# Fitting a minibinder to a putative Se/S carrier domain

A phenylalanine stands out from a helix of the target, offering an aromatic ring to any partner that lies alongside. The target is a putative Se/S carrier protein-like domain-containing protein from Denitrobacterium detoxificans, possibly just one domain of it, and the binder is a 94-residue minibinder. Every structure and binding effect described here is computed, not measured.

Target sequence: MRLFSGKTETALVVAFDSTASAFAFSDAAGPAGIEGRLVPTPRSLSAGCGMAWRGAPASRESVESLLAAEGIDDARIALLQLK

Starting binder: PTPEERLDQLEEKLEEYKEQGKSKSAIVDLAIEYFEILVDMEVSVEEFTEAHKEIIESEYFDDDSEEAQKAFQTFLTRFRRLLRKLERKLAALQ

Folding the sequences together gives this model.
Amino acid sequence: MRLFSGKTETALVVAFDSTASAFAFSDAAGPAGIEGRLVPTPRSLSAGCGMAWRGAPASRESVESLLAAEGIDDARIALLQLK
Amino acid sequence: PTPEERLDQLEEKLEEYKEQGKSKSAIVDLAIEYFEILVDMEVSVEEFTEAHKEIIESEYFDDDSEEAQKAFQTFLTRFRRLLRKLERKLAALQ
């Protein structure tokens, strides 16, 4: 956090290596009742396809289950402080 | 102009817009025009999605402003429509 500080919150972030995985997860999350959206990958994570999914920390177990159900194995999950 | 020349012109214009500090929505409009040309050229899905990494990894979307967040969502919405259009065109060639 060397940048300008402002209001932040803890977010659950899923970074993907492929665009296809990011879209597949995002498309599946809504019907599964998991609230969130695609965002640019936060700088604190490694670059992959440049897309990540952001949601509430409470969704972690649901997100892990959905990734497994969709067969997505190129995702990385982190809890981050984001604006 | 050839499709390749149109892509080169758009790349140059994108750099000019970045230097001029144009709005993020103006940048999105140019980027989408670029991808429209790729759809018309019927590039592979892999080539199409590789090209978008440069747009997403650009510093233009990586600030925390509401403007940047809205621009990113607008870009994704329009990009996905073009991806689906490309997929339909490629499927018709089978």

That ring, Phe23, shares the target's helical surface with Thr19 and Asp27. Nearby lie strand residues Arg37 to Pro40 and Met51, and loop residues including Arg43, Gly48 to Gly50 and Lys83. The binder meets them with helix 3, helix 4 and the connecting loop. Each mutant is built on the running best, initially the starting design, and compared with it.

## D62L and Q69D

Together these mutations bring a large predicted gain. In the binder's loop, Asp62 gives up a salt bridge to target Arg43, and leucine rests against that arginine and target Pro40. On helix 4, Gln69's hydrogen bond to target Arg37 becomes a salt bridge from aspartate, a natural partner for a positive side chain. The pose shifts, bringing binder Ser58 onto target Gly50 in place of Ile56. This mutant alone cannot divide the credit, and both mutations enter the running best.

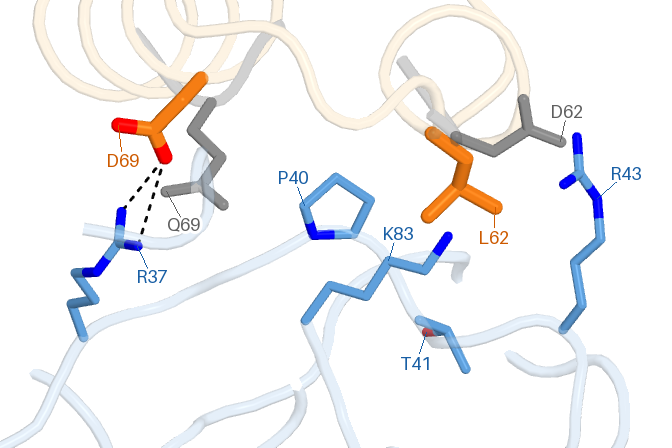
D62L and Q69D near target Arg37, Pro40 and Arg43, with old side chains gray, new ones orange and target residues blue. Throughout, dashed lines are the polar contacts of just the one model drawn; some don't hold up in repeat predictions, and the text doesn't count them.

## E50R and K53L

Computed binding goes down. On binder helix 3, Glu50 hydrogen-bonds to both the side chain and backbone of target Thr19, whereas arginine finds no lasting partner. Leu53 keeps the lysine's contact with target Cys49 and adds Gly50. Losing an acceptor beside Thr19 may outweigh that extra packing, though the mutations are not separated.

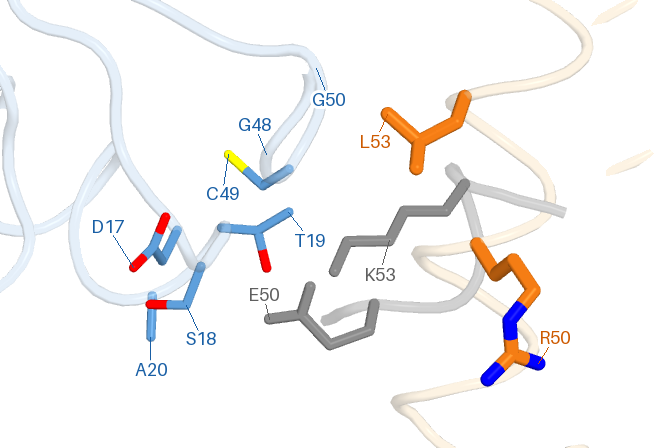
E50R and K53L with target Thr19, Cys49 and Gly50.

## L62Q

This mutant ranks worse. The binder's leucine lies against target Pro40 and Arg43, while glutamine only grazes them and Thr41. The salt bridge from binder Asp64 to target Lys83 also disappears. In this pose, a nonpolar side chain seems to suit the proline ring better than an amide does.

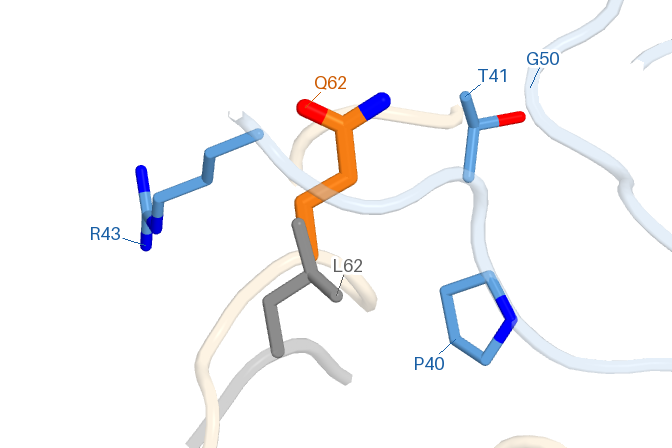
L62Q beside target Pro40, Thr41 and Arg43.

## D64T and L76I

The pair is predicted to be deleterious. Threonine in the binder's loop loses Asp64's packing and salt bridge with target Lys83. On helix 4, isoleucine keeps target Met51 but trades Leu38 for Phe23, and the pose moves. Either the missing charge or isoleucine's branching close to the backbone could be responsible.

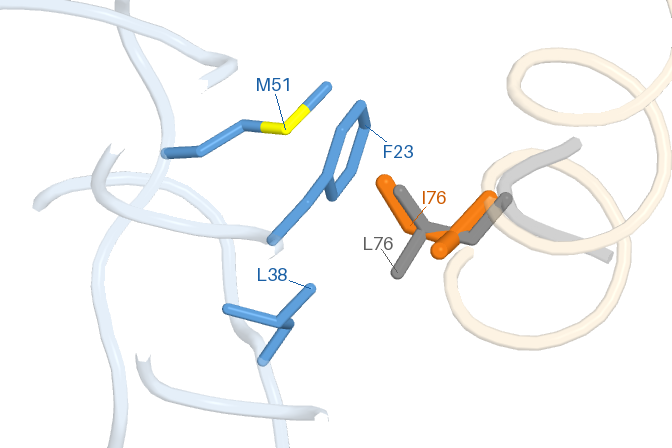
L76I among target Phe23, Leu38 and Met51.

## S58Q and D69N

The result is a predicted loss. Binder Gln58 leaves the serine's place by target Gly50 and reaches Pro40, Pro42 and Arg43, hydrogen-bonding to the arginine's backbone. Binder Asn69 still touches and hydrogen-bonds to target Arg37, but has no charge for a salt bridge. In the shifted pose, the new contacts apparently fail to repay what is surrendered.

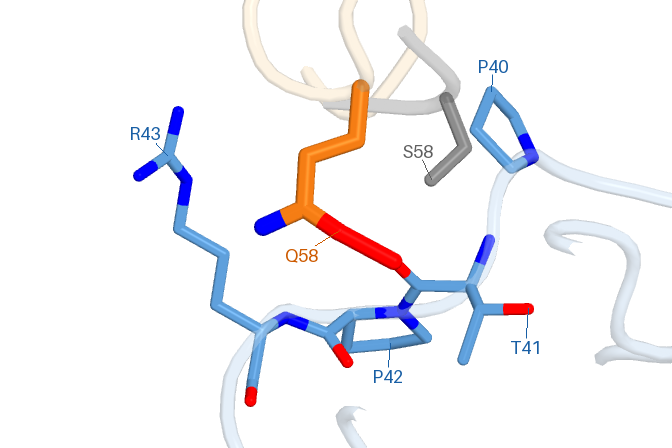
S58Q near target Pro40, Pro42 and Arg43, with the old binder laid onto the new pose.

## L62D and E66P

By the score, this mutant is inferior. Binder Asp62 recovers its salt bridge to target Arg43 but lacks leucine's contact with Pro40. Position 66 has no stable target contact as either residue, though proline could disturb helix 4 because it cannot donate a backbone hydrogen bond. The loss cannot be pinned on the aspartate.

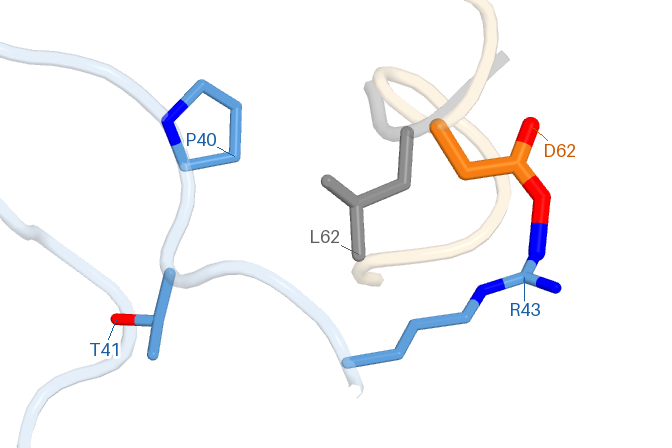
L62D beside target Pro40, Thr41 and Arg43.

## D69Q

Restoring the binder's original glutamine makes computed binding go down. The salt bridge to target Arg37 reverts to a hydrogen bond, and binder His52, Ser58 and Asp64 lose interactions elsewhere. Because Leu62 stays, this mutant isolates position 69 and shows that the aspartate contributes, probably through its charge.

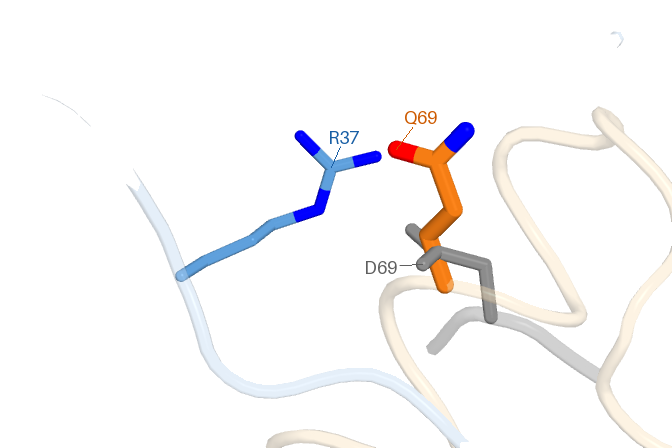
D69Q facing target Arg37.

## E50S

Serine here is predicted to be deleterious. It keeps none of binder Glu50's hydrogen bonds or packing with target Thr19, presumably because it is too short. The pose shifts, and binder Lys53 finds the backbone of target Gly48, but the Asp64 salt bridge to target Lys83 breaks. Glutamate appears useful for holding this arrangement.

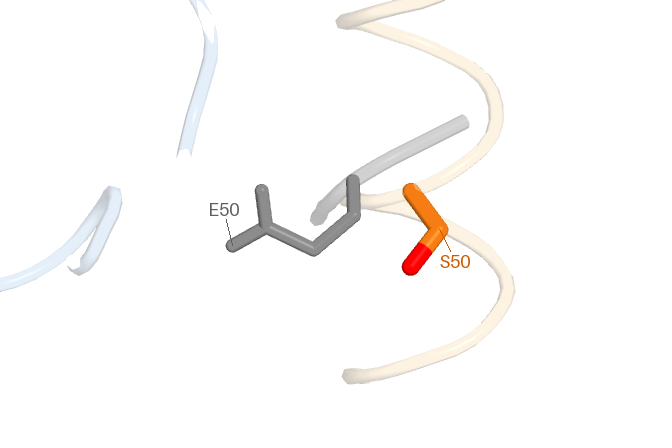
E50S, with the old binder laid onto the new pose and no target residue close enough to draw.

## D64E and Q73L

These mutations produce a large predicted loss. Binder Glu64 still touches target Lys83, but without the salt bridge. On helix 4, Gln73 hydrogen-bonds to the backbone of target Leu38, which leucine cannot do, and the replacement merely brushes Arg37 and Leu38 as the pose moves. Leaving a strand's polar backbone without its partner is a plausible cost, although both mutations may contribute.

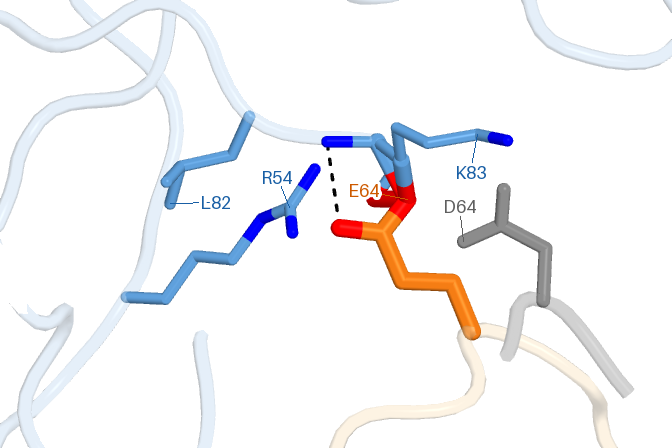
D64E near target Arg54, Leu82 and Lys83, with the old binder laid onto the new pose.

## L76F

The mutant ranks far worse. Binder Leu76 nestles against target Leu38 and Met51, and phenylalanine keeps both while adding Phe23. However, the pose shifts, and binder His52, Ser58 and Leu62 lose interactions with target Thr19, Gly50 and Pro40, respectively. The ring is probably too bulky, gaining local contact at the expense of the wider fit.

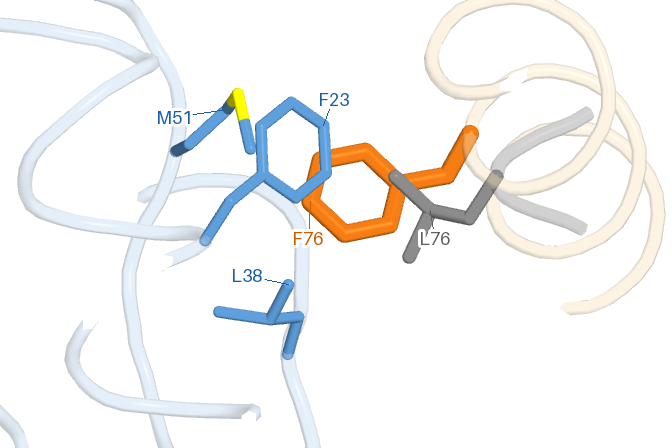
L76F among target Phe23, Leu38 and Met51.

## Q73K

Computed binding falls sharply. The binder's glutamine loses its hydrogen bond to the backbone of target Leu38, and lysine makes no persistent contact in return. Its positive charge may also be unwelcome near target Arg37. Like leucine, lysine leaves the backbone unpaired, which points to the amide as the useful feature.

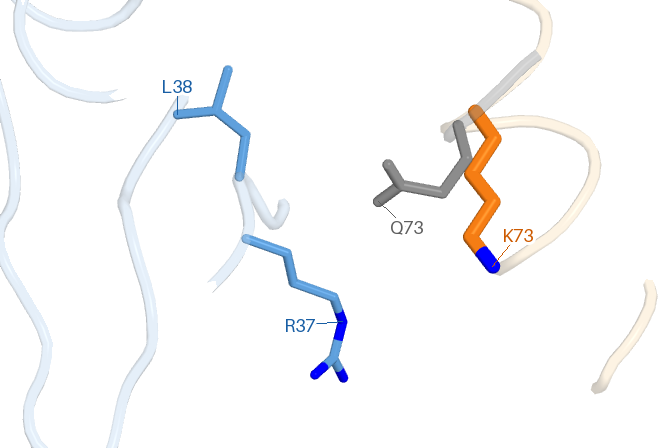
Q73K beside target Arg37 and Leu38.

## D69T

Threonine is far inferior by the score. Where binder Asp69 forms a salt bridge with target Arg37, this short, neutral side chain hardly reaches it. The pose shifts, taking binder Leu83 off target Phe23. Glutamine at least keeps a hydrogen bond to the arginine, which may explain its smaller penalty.

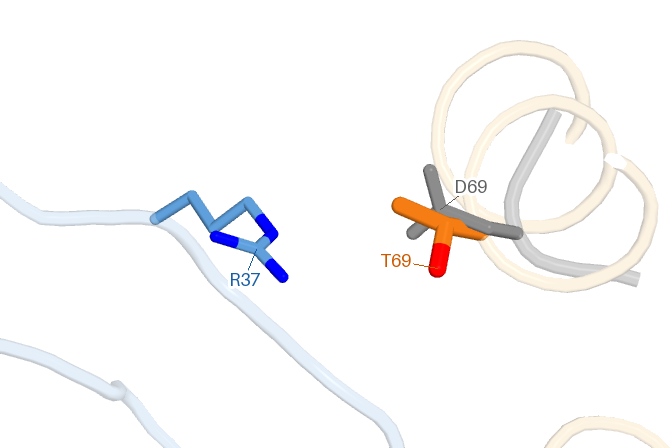
D69T facing target Arg37.

## R80N

This mutation is predicted to be strongly deleterious. On binder helix 4, Arg80 lies against target Phe23 and extends its charged tip to Asp27. Asparagine preserves contact with the ring but loses the salt bridge, suggesting that touching Phe23 is not enough without length and positive charge.

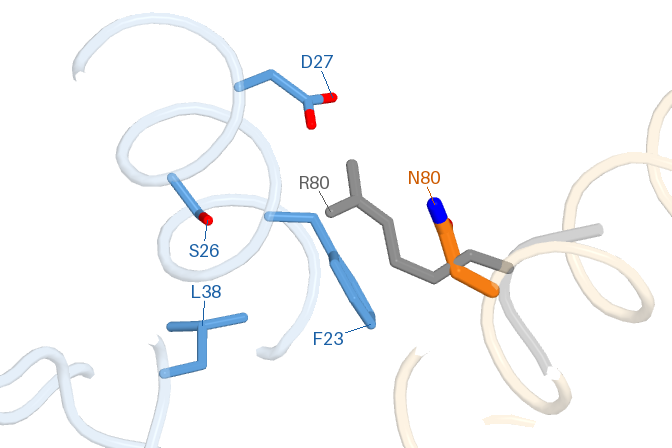
R80N with target Phe23 and Asp27.

## F61M and R80L

The pair ranks far worse, and the modelled complex is too uncertain for its contacts to be read. In the running best, binder Phe61 touches target Pro40 from the loop, while Arg80 engages target Phe23 and Asp27. Leucine cannot form that salt bridge, but the methionine's share in the outcome is unknown.

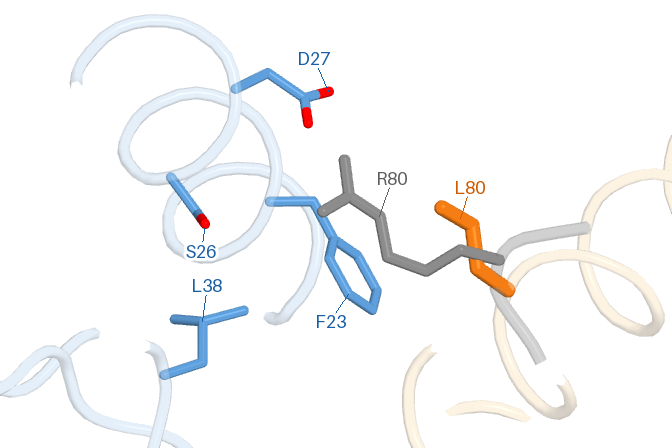
R80L with target Phe23 and Asp27.

## D64E and R80K

Despite conserving both charges, this mutant shows a predicted loss. Binder Glu64 stays against target Lys83, exchanging the salt bridge for a backbone hydrogen bond. Binder Lys80 retains both the Phe23 contact and the Asp27 salt bridge on the target. Arginine's flat, broad tip might fit better, but the contacts do not settle which mutation is costly.

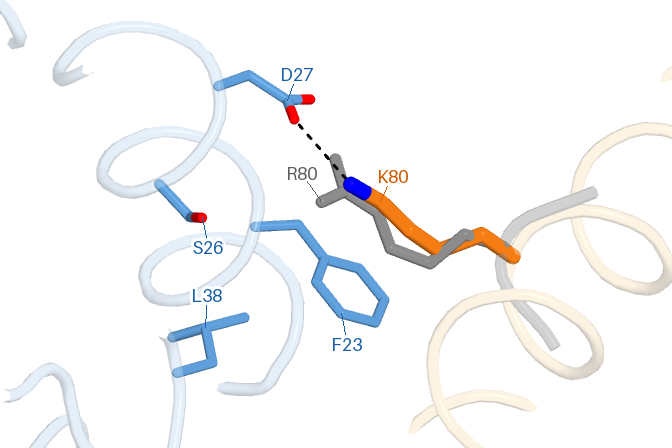
R80K with target Phe23 and Asp27.

## H52L

Computed binding goes up. On binder helix 3, His52 hydrogen-bonds to target Thr19 and leans on it and Met51, while leucine touches both only lightly. The pose shifts: binder Lys53 bonds to the backbone of target Gly48, and Ile56 gains target Pro40 and Gly50, while binder Ser58, Phe61 and Leu83 lose contacts. The benefit may come from this reseating of helix 3 more than from leucine's own contacts. H52L joins the running best.

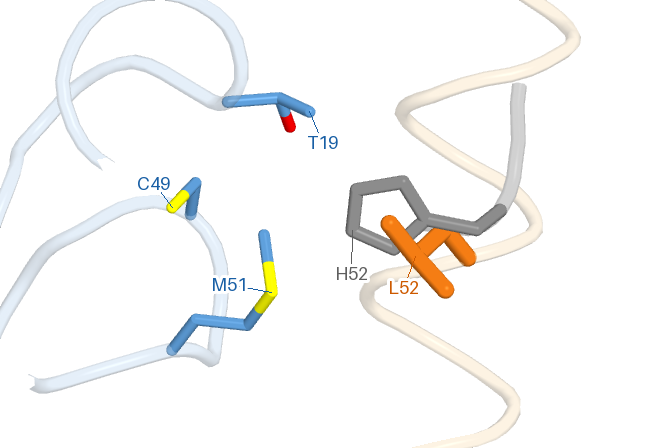
H52L near target Thr19, Cys49 and Met51.

## K70E

Reversing this charge is predicted to be neutral. Neither lysine nor glutamate at this position on binder helix 4 engages the target consistently, which probably explains the indifference. The running best keeps Lys70.

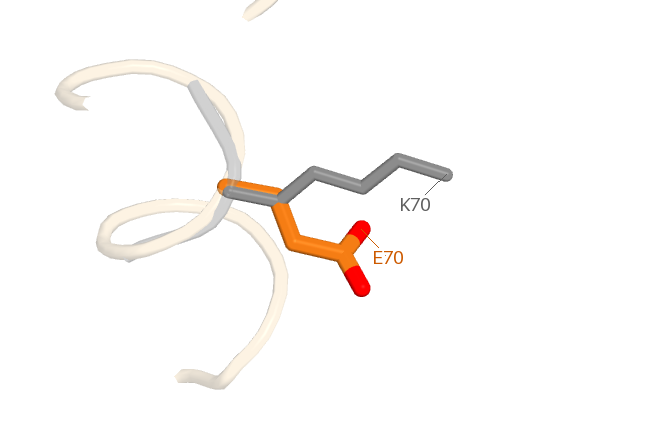
K70E, with no target residue close enough to draw.

## T49N and L62D

The combination is superior by the score. Asn49 on binder helix 3 rests against target Thr19, as threonine does. Binder Leu62 by now only skims target Arg43, and aspartate only skims Pro40, so leucine may have little left to offer in this pose. These contacts do not explain the improvement, and neither mutation can claim it alone. Both are carried into the running best.

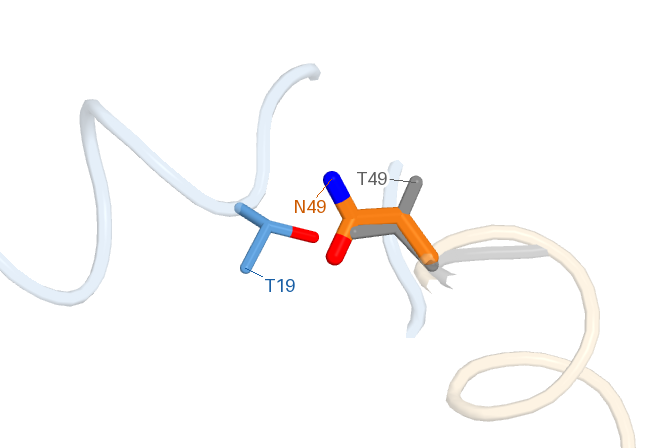
T49N beside target Thr19.

## D64Y

Computed binding is essentially unchanged. Binder Asp64 now touches target Lys83 without a salt bridge, and tyrosine does the same. With no charge pair to lose, this loop position seems tolerant of a very different side chain. Asp64 stays.

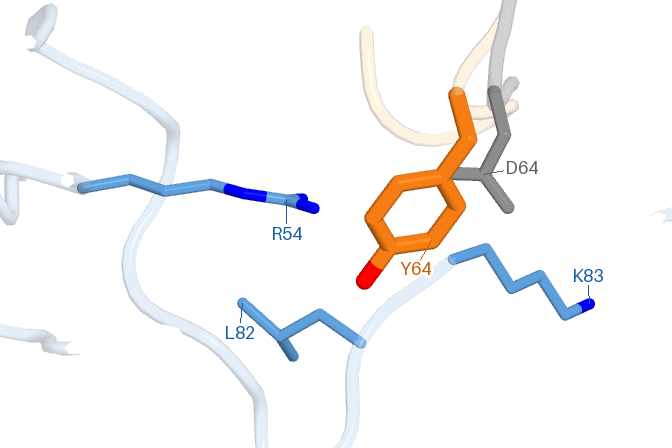
D64Y near target Arg54, Leu82 and Lys83.

## The resulting design

The overall best is the mutant made by T49N and L62D. Since position 62 has returned to aspartate, it differs from the start only by T49N, H52L and Q69D. It ranks far better than the starting design, and its interface is predicted with confidence.

Final binder: PTPEERLDQLEEKLEEYKEQGKSKSAIVDLAIEYFEILVDMEVSVEEFNEALKEIIESEYFDDDSEEADKAFQTFLTRFRRLLRKLERKLAALQ

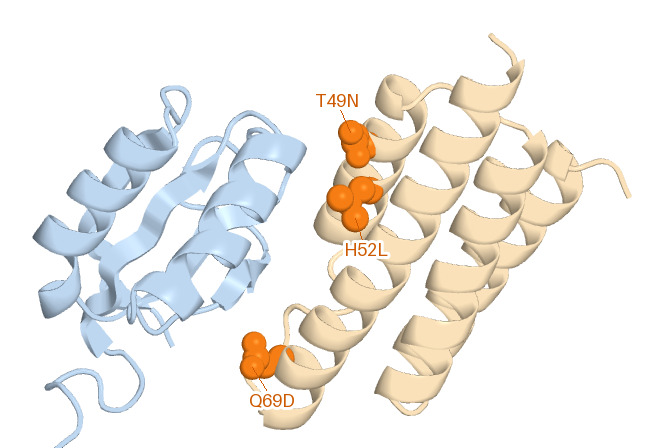
The whole final complex, with the target pale blue, the binder pale orange and side chains that differ from the start as orange spheres.

## What this target wants

The predictions favor a nonpolar center bordered by well-matched polar groups, with the clearest preferences on binder helix 4. Aspartate at 69 pairs with target Arg37, glutamine at 73 bonds to the backbone of target Leu38, and arginine at 80 spans target Phe23 and Asp27. Leucine at 76 fits among target Phe23, Leu38 and Met51. Binder Phe72 and Phe79 complete this surface in the model, though neither is varied.

On helix 3, the predictions favor leucine over histidine at 52, near target Met51, in a pose where binder Ile56 covers target Pro40, Gly50 and Met51, and Lys53 reaches the target's Gly48 backbone. Glutamate at 50 is preferred in the earlier pose, while Asn49 is supported only together with Asp62. In the binder's loop, Glu59 pairs with target Arg43 in the final model, the preference at 62 appears to depend on context, and 64 accepts tyrosine.

The predictions argue against removing the charge at binder positions 69 or 80, replacing the amide at 73, or putting a bulky ring at 76. They also suggest judging each mutation by the whole interface, since an added local contact can accompany a poorer overall fit.